The binder covered a helical surface of D-aminoacyl-tRNA deacylase 2 from jawed vertebrates, where acidic and small polar side chains surround a modest hydrophobic patch. The binder was a 65-residue miniprotein. All structures described here were computed, and every statement about binding was derived from their modelled interfaces, not from measurement.

Target sequence: MKARVVLQQCLHARLQVKPPDEESEAEWVEVNRGMVIYICFFKGATEDLIPKMVNTLLNVKLCETESGKFTSVLQLPGSVLIVPQATLGGKPKGRGMQYHGNIGKDEGLKLYETFVSLCQSELSSCKNSDILTEVKHGTYGNRQVLKLDTNGPYTHLMEF

Starting binder sequence: SVRPTISLGEDATSAEWRLALLAVRIALAKAHGDEEGFEEYKAQYEEHKKENPDLSGVKVKLEFD

Computed backbone of the complex, before any changes:
Amino acid sequence: MKARVVLQQCLHARLQVKPPDEESEAEWVEVNRGMVIYICFFKGATEDLIPKMVNTLLNVKLCETESGKFTSVLQLPGSVLIVPQATLGGKPKGRGMQYHGNIGKDEGLKLYETFVSLCQSELSSCKNSDILTEVKHGTYGNRQVLKLDTNGPYTHLMEF
Amino acid sequence: SVRPTISLGEDATSAEWRLALLAVRIALAKAHGDEEGFEEYKAQYEEHKKENPDLSGVKVKLEFD
Repeated sequence: MKARVVLQQCLHARLQVKPPDEESEAEWVEVNRGMVIYICFFKGATEDLIPKMVNTLLNVKLCETESGKFTSVLQLPGSVLIVPQATLGGKPKGRGMQYHGNIGKDEGLKLYETFVSLCQSELSSCKNSDILTEVKHGTYGNRQVLKLDTNGPYTHLMEF
Repeated sequence: SVRPTISLGEDATSAEWRLALLAVRIALAKAHGDEEGFEEYKAQYEEHKKENPDLSGVKVKLEFD
């Protein structure tokens, strides 16, 4: 197993990507209708995994329409919020968690950036739609605050 | 800057996804100021297109600014 992903559909989501400090206000990203993707990479993951992940995640029929049918986030069309979530790699040990299988920070950042960029490039091809969709993402390695409005939360686990 | 545009569906072939990955690698190398990586990935991108002539720019397009 090289990556673990959790998916939730959303009506709206906001992610604080930079907390406030003495000199600046907090920075937030947000999306409307679409999906939130929480992602963790493990040791041995390479960039060759990324196309399989993006193809699977953007085309899986997990977004419930008004008719009750499920469609992909690309066909909805919807936005995507990507949340780096290293805690998905946790294994319990005693009363704590261990993350020894997680990819190293520098390698993980490269894979994360590639994943985000490929998602952005795929969604941007839908500019002929009357509905504006976008990809937003969290900052790799930072503590981030998430506010999520979901219609139910339909939580799926996928492993690659 | 370099901006890839990718229009691939659920039926996309591995060759199409490979081209898309290379396009993204080019853009990231440029954004990071990695000149060696940029030239390497650009060469791989052009070679992949040459080996797969049916991957014309309709599905994967790379724009330079």

In the starting model, the binder's first helix lay across the target. Binder W17 rested against target P51, N55 and L118, with L21 on P51, V24 on T114, S117 and L118, and L28 on E113 and T114. Binder R18 and R25 formed salt bridges with target D48 and E47, respectively, and H32 hydrogen-bonded to E113. From the first strand, binder I6 touched target S121 and made a backbone hydrogen bond to S125, while loop residue E10 met target N59.

All mutations were in the binder. Each variant was made from, and compared with, the best design up to that point, termed the reference.

## Variant 1: E10D and L21F

With E10D and L21F, the modelled interface deteriorated. In the reference, loop residue E10 had touched target N59 and helical L21 had lain against target P51, but the variant could not be placed with confidence. Either the shorter acid or the bulkier aromatic ring could have been responsible.

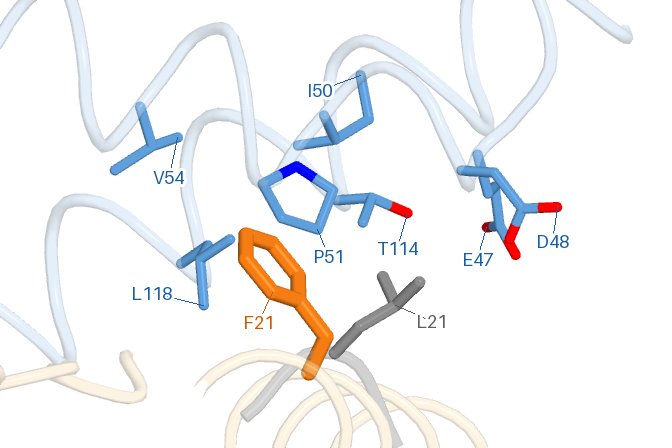
L21F overlaid on the reference pose near target E47, D48, P51 and L118, with the old side chain gray, the new one orange and target residues blue. In every panel, a dashed line is a polar contact in that particular model; only those that persist from model to model count as bonds in the text.

## Variant 2: G9R

G9R was predicted to bind worse. Loop residue G9 had only grazed target N55, and the arginine variant had no dependable pose. Glycine allows backbone angles that other residues disfavor, but that slight contact did not establish a cause.

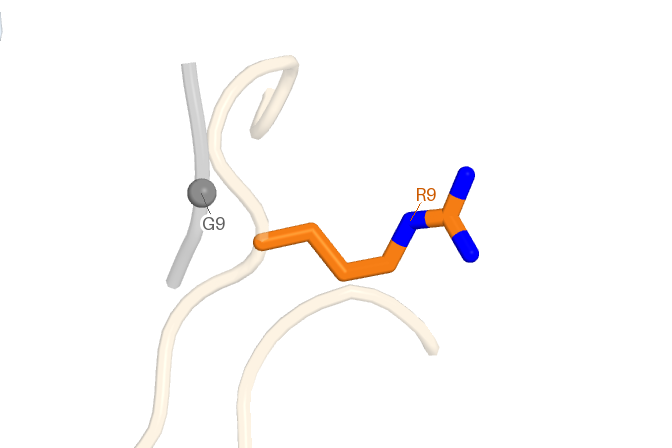
G9R, with no target residue near enough to be drawn.

## Variant 3: E47Q

The binder mutation E47Q made binding less likely, by the model. This residue of the second helix, distinct from target E47, had made no stable contact with the target. The contacts did not explain why removing its charge left the pose uncertain.

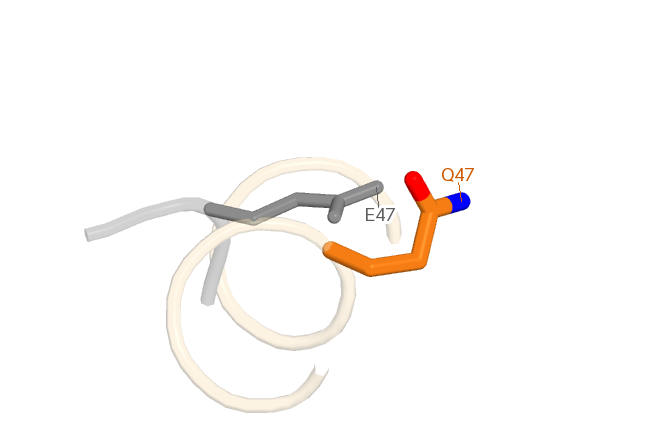
Binder E47Q, with no target residue within drawing range.

## Variant 4: P4V

P4V was expected to hurt binding. P4, in the first strand, had just brushed target S121, and no reliable pose emerged with valine. Proline restricts the backbone and may have helped to position the strand.

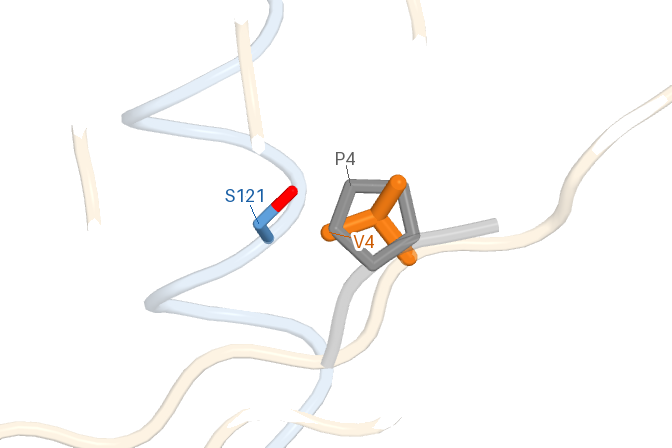
P4V superimposed on the reference pose beside target S121.

## Variant 5: E10S

Shortening E10 to serine, in E10S, gave a poorer modelled interface. Glutamate had reached from the loop to target N59, whereas the variant's placement was uncertain. Serine, like the aspartate of variant 1, may have been too short to keep that contact.

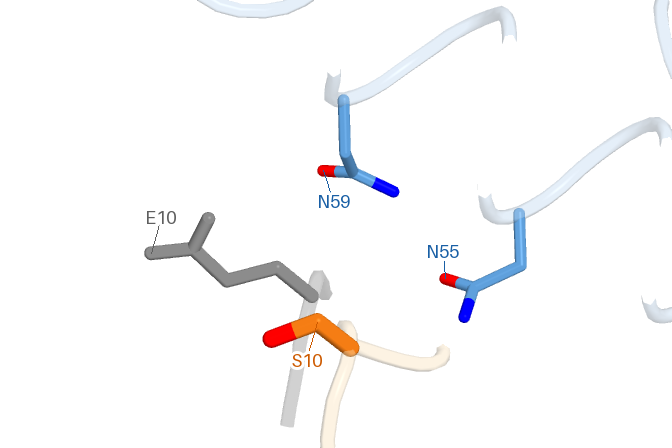
E10S with target N55 and N59.

## Variant 6: R25Y

The R25Y variant was less likely to bind, by the model. R25, in the first helix, had lain against target E47 and formed a salt bridge with it. Tyrosine cannot supply the positive charge that suits this acidic edge, which may explain why no convincing pose was found.

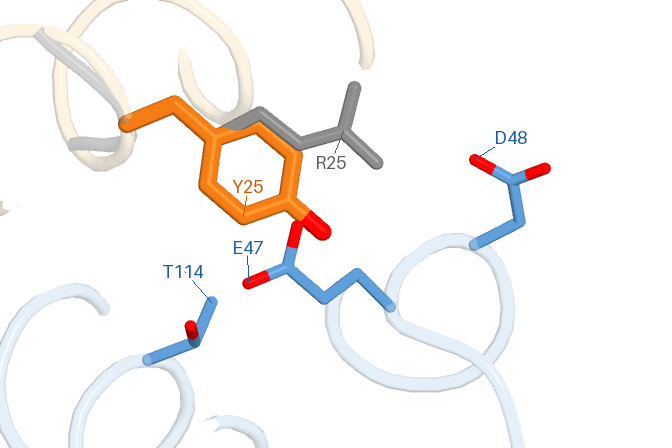
R25Y overlaid on the reference pose, with target E47, D48 and T114.

## Variant 7: T5H and L21H

Together, T5H and L21H were predicted to weaken binding. Strand residue T5 had made only glancing contact with target S125, while L21 had rested on target P51. The variant had no trustworthy pose. A polar imidazole may have suited the proline ring less well than leucine, although the mutations were not separated.

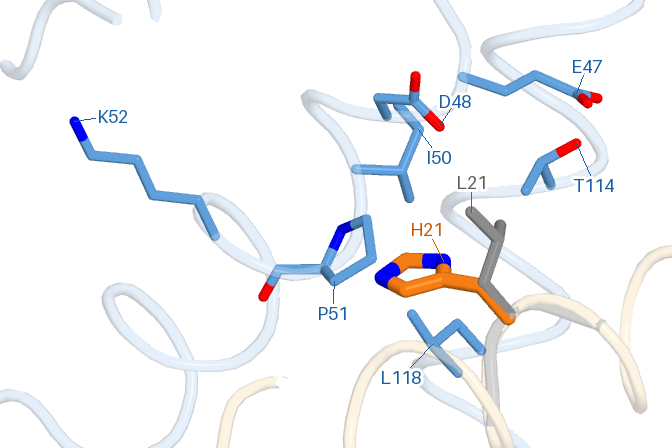
L21H placed on the reference pose, with target E47, D48, P51 and L118 among its neighbors.

## Variant 8: V24T

V24T caused the modelled interface to deteriorate. V24 had projected from the first helix onto target T114, S117 and L118, and the variant was not confidently positioned. Threonine has nearly the shape of valine but replaces a methyl with a hydroxyl, suggesting that this site favored a nonpolar side chain.

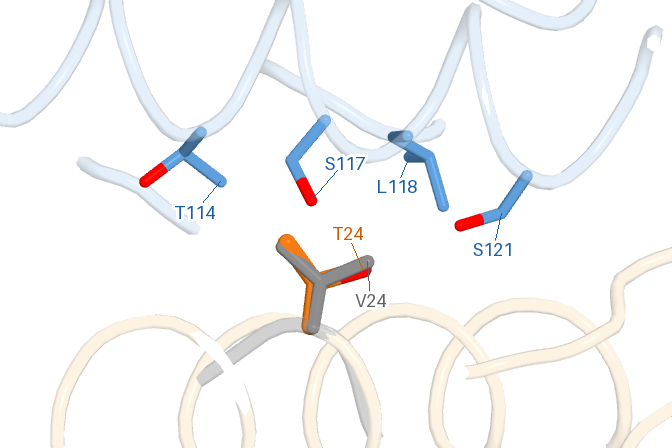
V24T overlaid on the reference pose, facing target T114, S117, L118 and S121.

## Variant 9: T5Y and I6Y

Binding was predicted to be worse with T5Y and I6Y. T5 had skimmed target S125, and I6 had touched S121 while making a backbone hydrogen bond to S125. Adjacent aromatic rings might have crowded the strand away from the target helix, but without a reliable pose neither could be singled out.

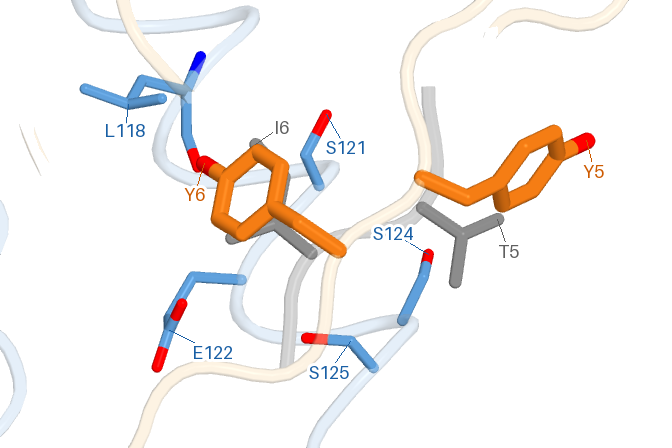
T5Y and I6Y with target L118, S121, E122, S124 and S125.

## Variant 10: P4I and K50R

The combination of P4I and K50R was expected to hurt. P4 had been in marginal contact with target S121, and K50, in the second helix, had no persistent target partner. The resulting pose was uncertain. As in variant 4, loss of the proline was a possible cause, though K50R could also have contributed.

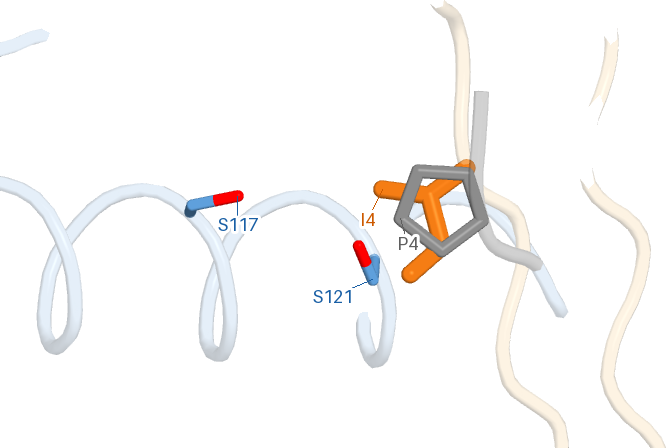
P4I superimposed on the reference pose near target S117 and S121.

## Variant 11: W17Y and L21N

W17Y with L21N lowered the likelihood of binding, by the model. W17 had covered target P51, N55 and L118, with L21 also on P51 one helical turn away. Both substitutions reduced the hydrophobic surface offered to this patch, and no dependable pose resulted. The starting design was still the reference.

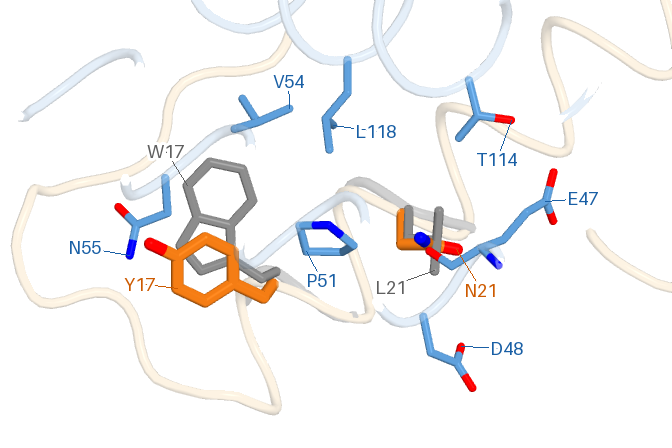
W17Y and L21N overlaid on the reference pose, with target residues including P51, N55 and L118.

## Variant 12: W17Y

With W17Y alone, the modelled interface improved greatly. Tyrosine kept the contacts with target P51 and N55, gave up L118 and gained K52. Binder I6 now reached target L118, L8 settled against N55, and G9 made a backbone hydrogen bond to N55, while L21 left P51. The smaller ring may have let the strand and loop approach the target more closely.

The comparison also implicated L21N in the outcome of variant 11, since that was the only difference between the two. W17Y was carried forward as the new reference.

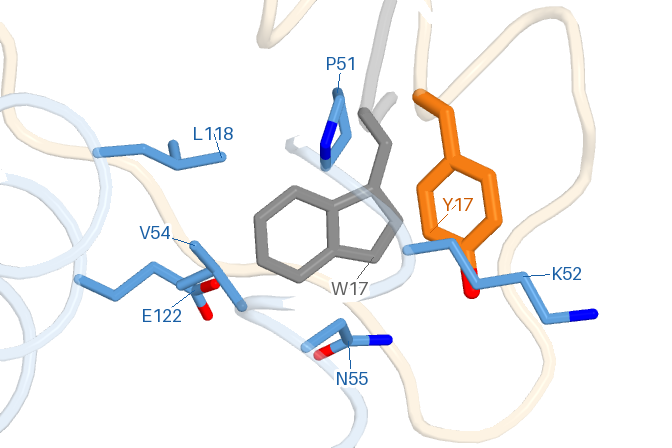
W17Y with target P51, K52, V54, N55, L118 and E122.

## Variant 13: L62I

L62I was predicted to bind far worse. Neither residue at this position in the second strand made lasting contact with the target. Elsewhere, binder I6 lost its backbone-to-backbone hydrogen bond with target S121, G9 lost its bond to N55, and V24 left S117. New hydrogen bonds, from the L8 backbone to target E122 and from Y17 to N55, evidently did not compensate. Branching closer to the backbone may have altered the binder's internal packing and shifted its binding face.

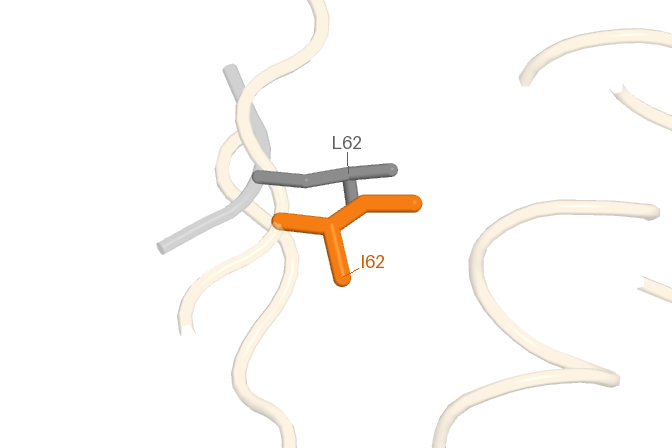
L62I, with no target residue close enough to appear.

## Variant 14: Y17E and L28E

The modelled interface deteriorated sharply with Y17E and L28E. In the reference helix, Y17 had lain on target P51, K52 and N55, and L28 on T114 and S117. The variant lacked a credible pose. The glutamates removed aromatic and aliphatic surface and added negative charge near target E47, D48 and E113, any of which could have contributed.

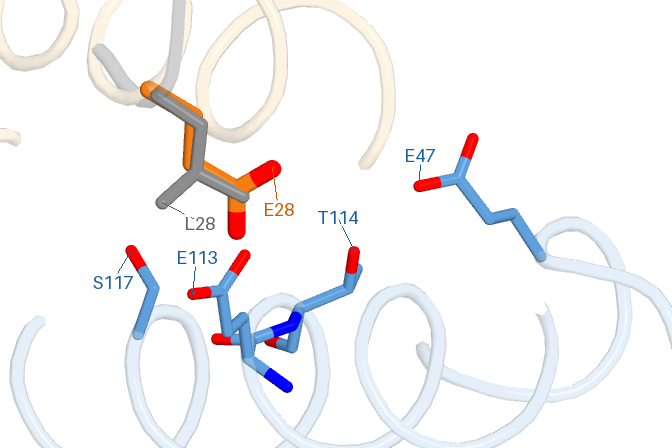
L28E overlaid on the reference pose, with target E47, E113, T114 and S117.

## Variant 15: G9K

G9K left predicted binding essentially unchanged. Lysine retained the backbone hydrogen bond to target N55, which needs no particular side chain, and binder E10 regained contact with target N59. Glycine was therefore dispensable here, despite the result for G9R, which had been tested before W17Y was adopted. G9K was not carried forward.

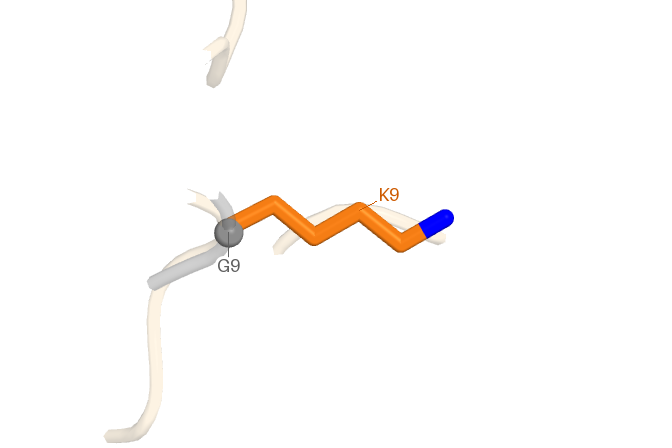
G9K, with no target residue near enough to be shown.

## Variant 16: L8E and L21W

The variant carrying L8E and L21W was much less likely to bind, by the model. Strand residue L8 had rested against target N55 and E122, and L21 against E47 and D48. No secure pose was obtained. A glutamate beside target E122 could have been repelled, and tryptophan could have been too large for position 21, but their effects were not resolved.

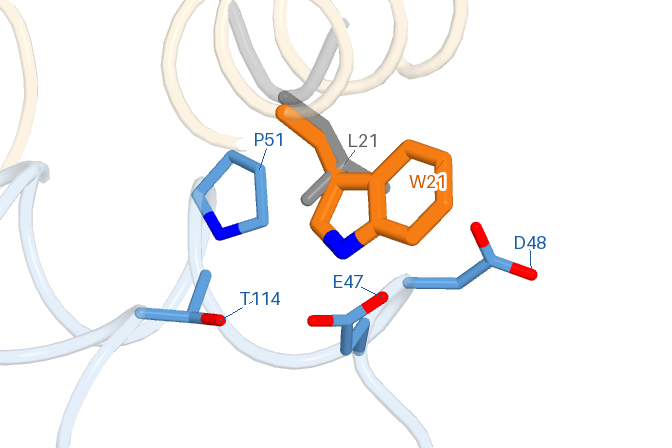
L21W placed on the reference pose near target E47, D48, P51 and T114.

## Variant 17: P4E and E10P

P4E and E10P were expected to hurt binding severely. P4 had made a backbone hydrogen bond to target S121, and E10 had lightly touched N55. The binder adopted a different pose, in which E4 formed a salt bridge with target K52 and the P10 backbone hydrogen-bonded to K110. Moving a proline from strand to loop may have disfavored the earlier arrangement, and the new polar contacts did not make up for its loss.

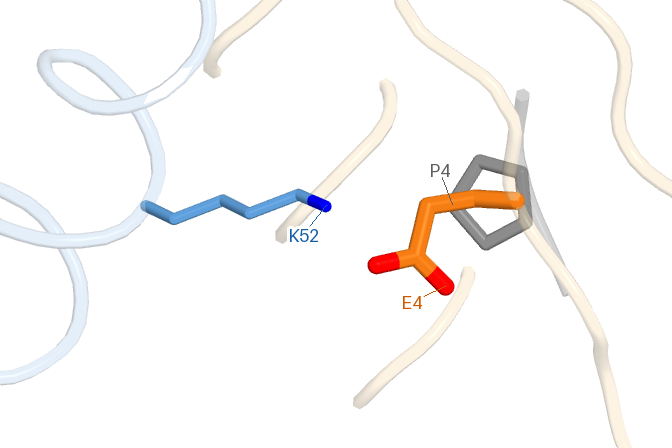
P4E with target K52, the reference binder being laid onto the variant's pose.

## Variant 18: E16D and R18K

With E16D and R18K, both in the first helix, the modelled interface improved. Position 16 had no stable target contact before or after. The salt bridge from R18 to target D48 gave way to a faint contact from K18, while binder L8 gained a backbone hydrogen bond to target E122. That bond had also appeared with L62I, so it did not by itself explain the gain, and neither mutation could be credited alone. Both were retained.

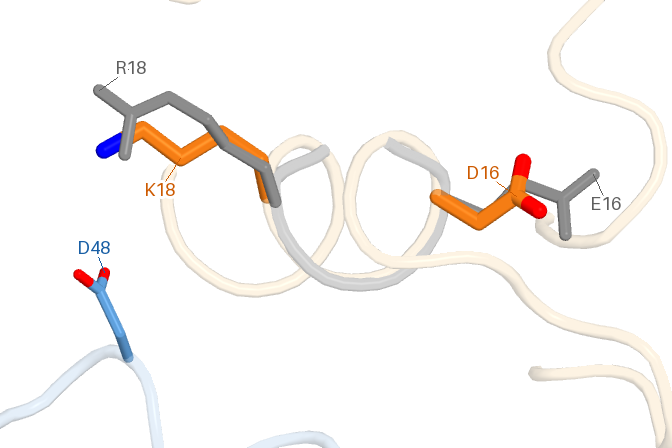
E16D and R18K with target D48.

## Final design and preferences of the target

The best design overall combined E16D, W17Y and R18K. It had a confidently modelled interface and was predicted to bind far better than the starting design.

Final binder sequence: SVRPTISLGEDATSADYKLALLAVRIALAKAHGDEEGFEEYKAQYEEHKKENPDLSGVKVKLEFD

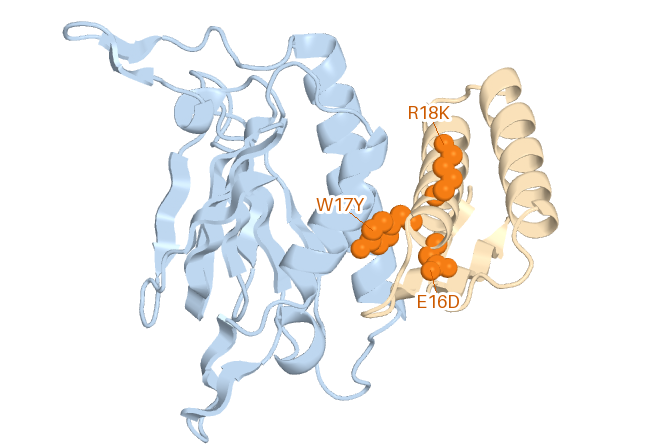
The final complex, with the target pale blue, the binder pale orange and the side chains that differ from the start as orange spheres.

The predictions favored a helix presenting a moderately sized aromatic residue followed by aliphatic ones. Binder Y17 lay on target P51 and K52, and its preference over tryptophan was the clearest single gain. L21 met target E47, V24 covered T114, S117 and L118, and L28 rested on E113, T114 and S117. The models favored a positive side chain at position 25, opposite target E47, whereas the salt bridge from position 18 to D48 was dispensable.

Beside the helix, the predictions favored a closely fitted strand and loop. Binder P4, I6, L8 and G9 made backbone hydrogen bonds to target S121, S125, E122 and N55, and T5 touched S124 and S125. The aliphatic side chains of I6 and L8 lay against target L118 and S121 and against N55 and E122, respectively. Position 9 tolerated lysine once Y17 was present.

The models argued against polar replacements for L21 or V24, removal of the charge at R25, and replacement of P4. Aromatic residues at positions 5, 6 and 21 and glutamates at 8, 17 and 28 were also disfavored, although only in paired mutations. Even conservative changes away from the interface, such as binder L62I and E47Q, weakened predicted binding, so the models also favored preserving these parts of the supporting fold.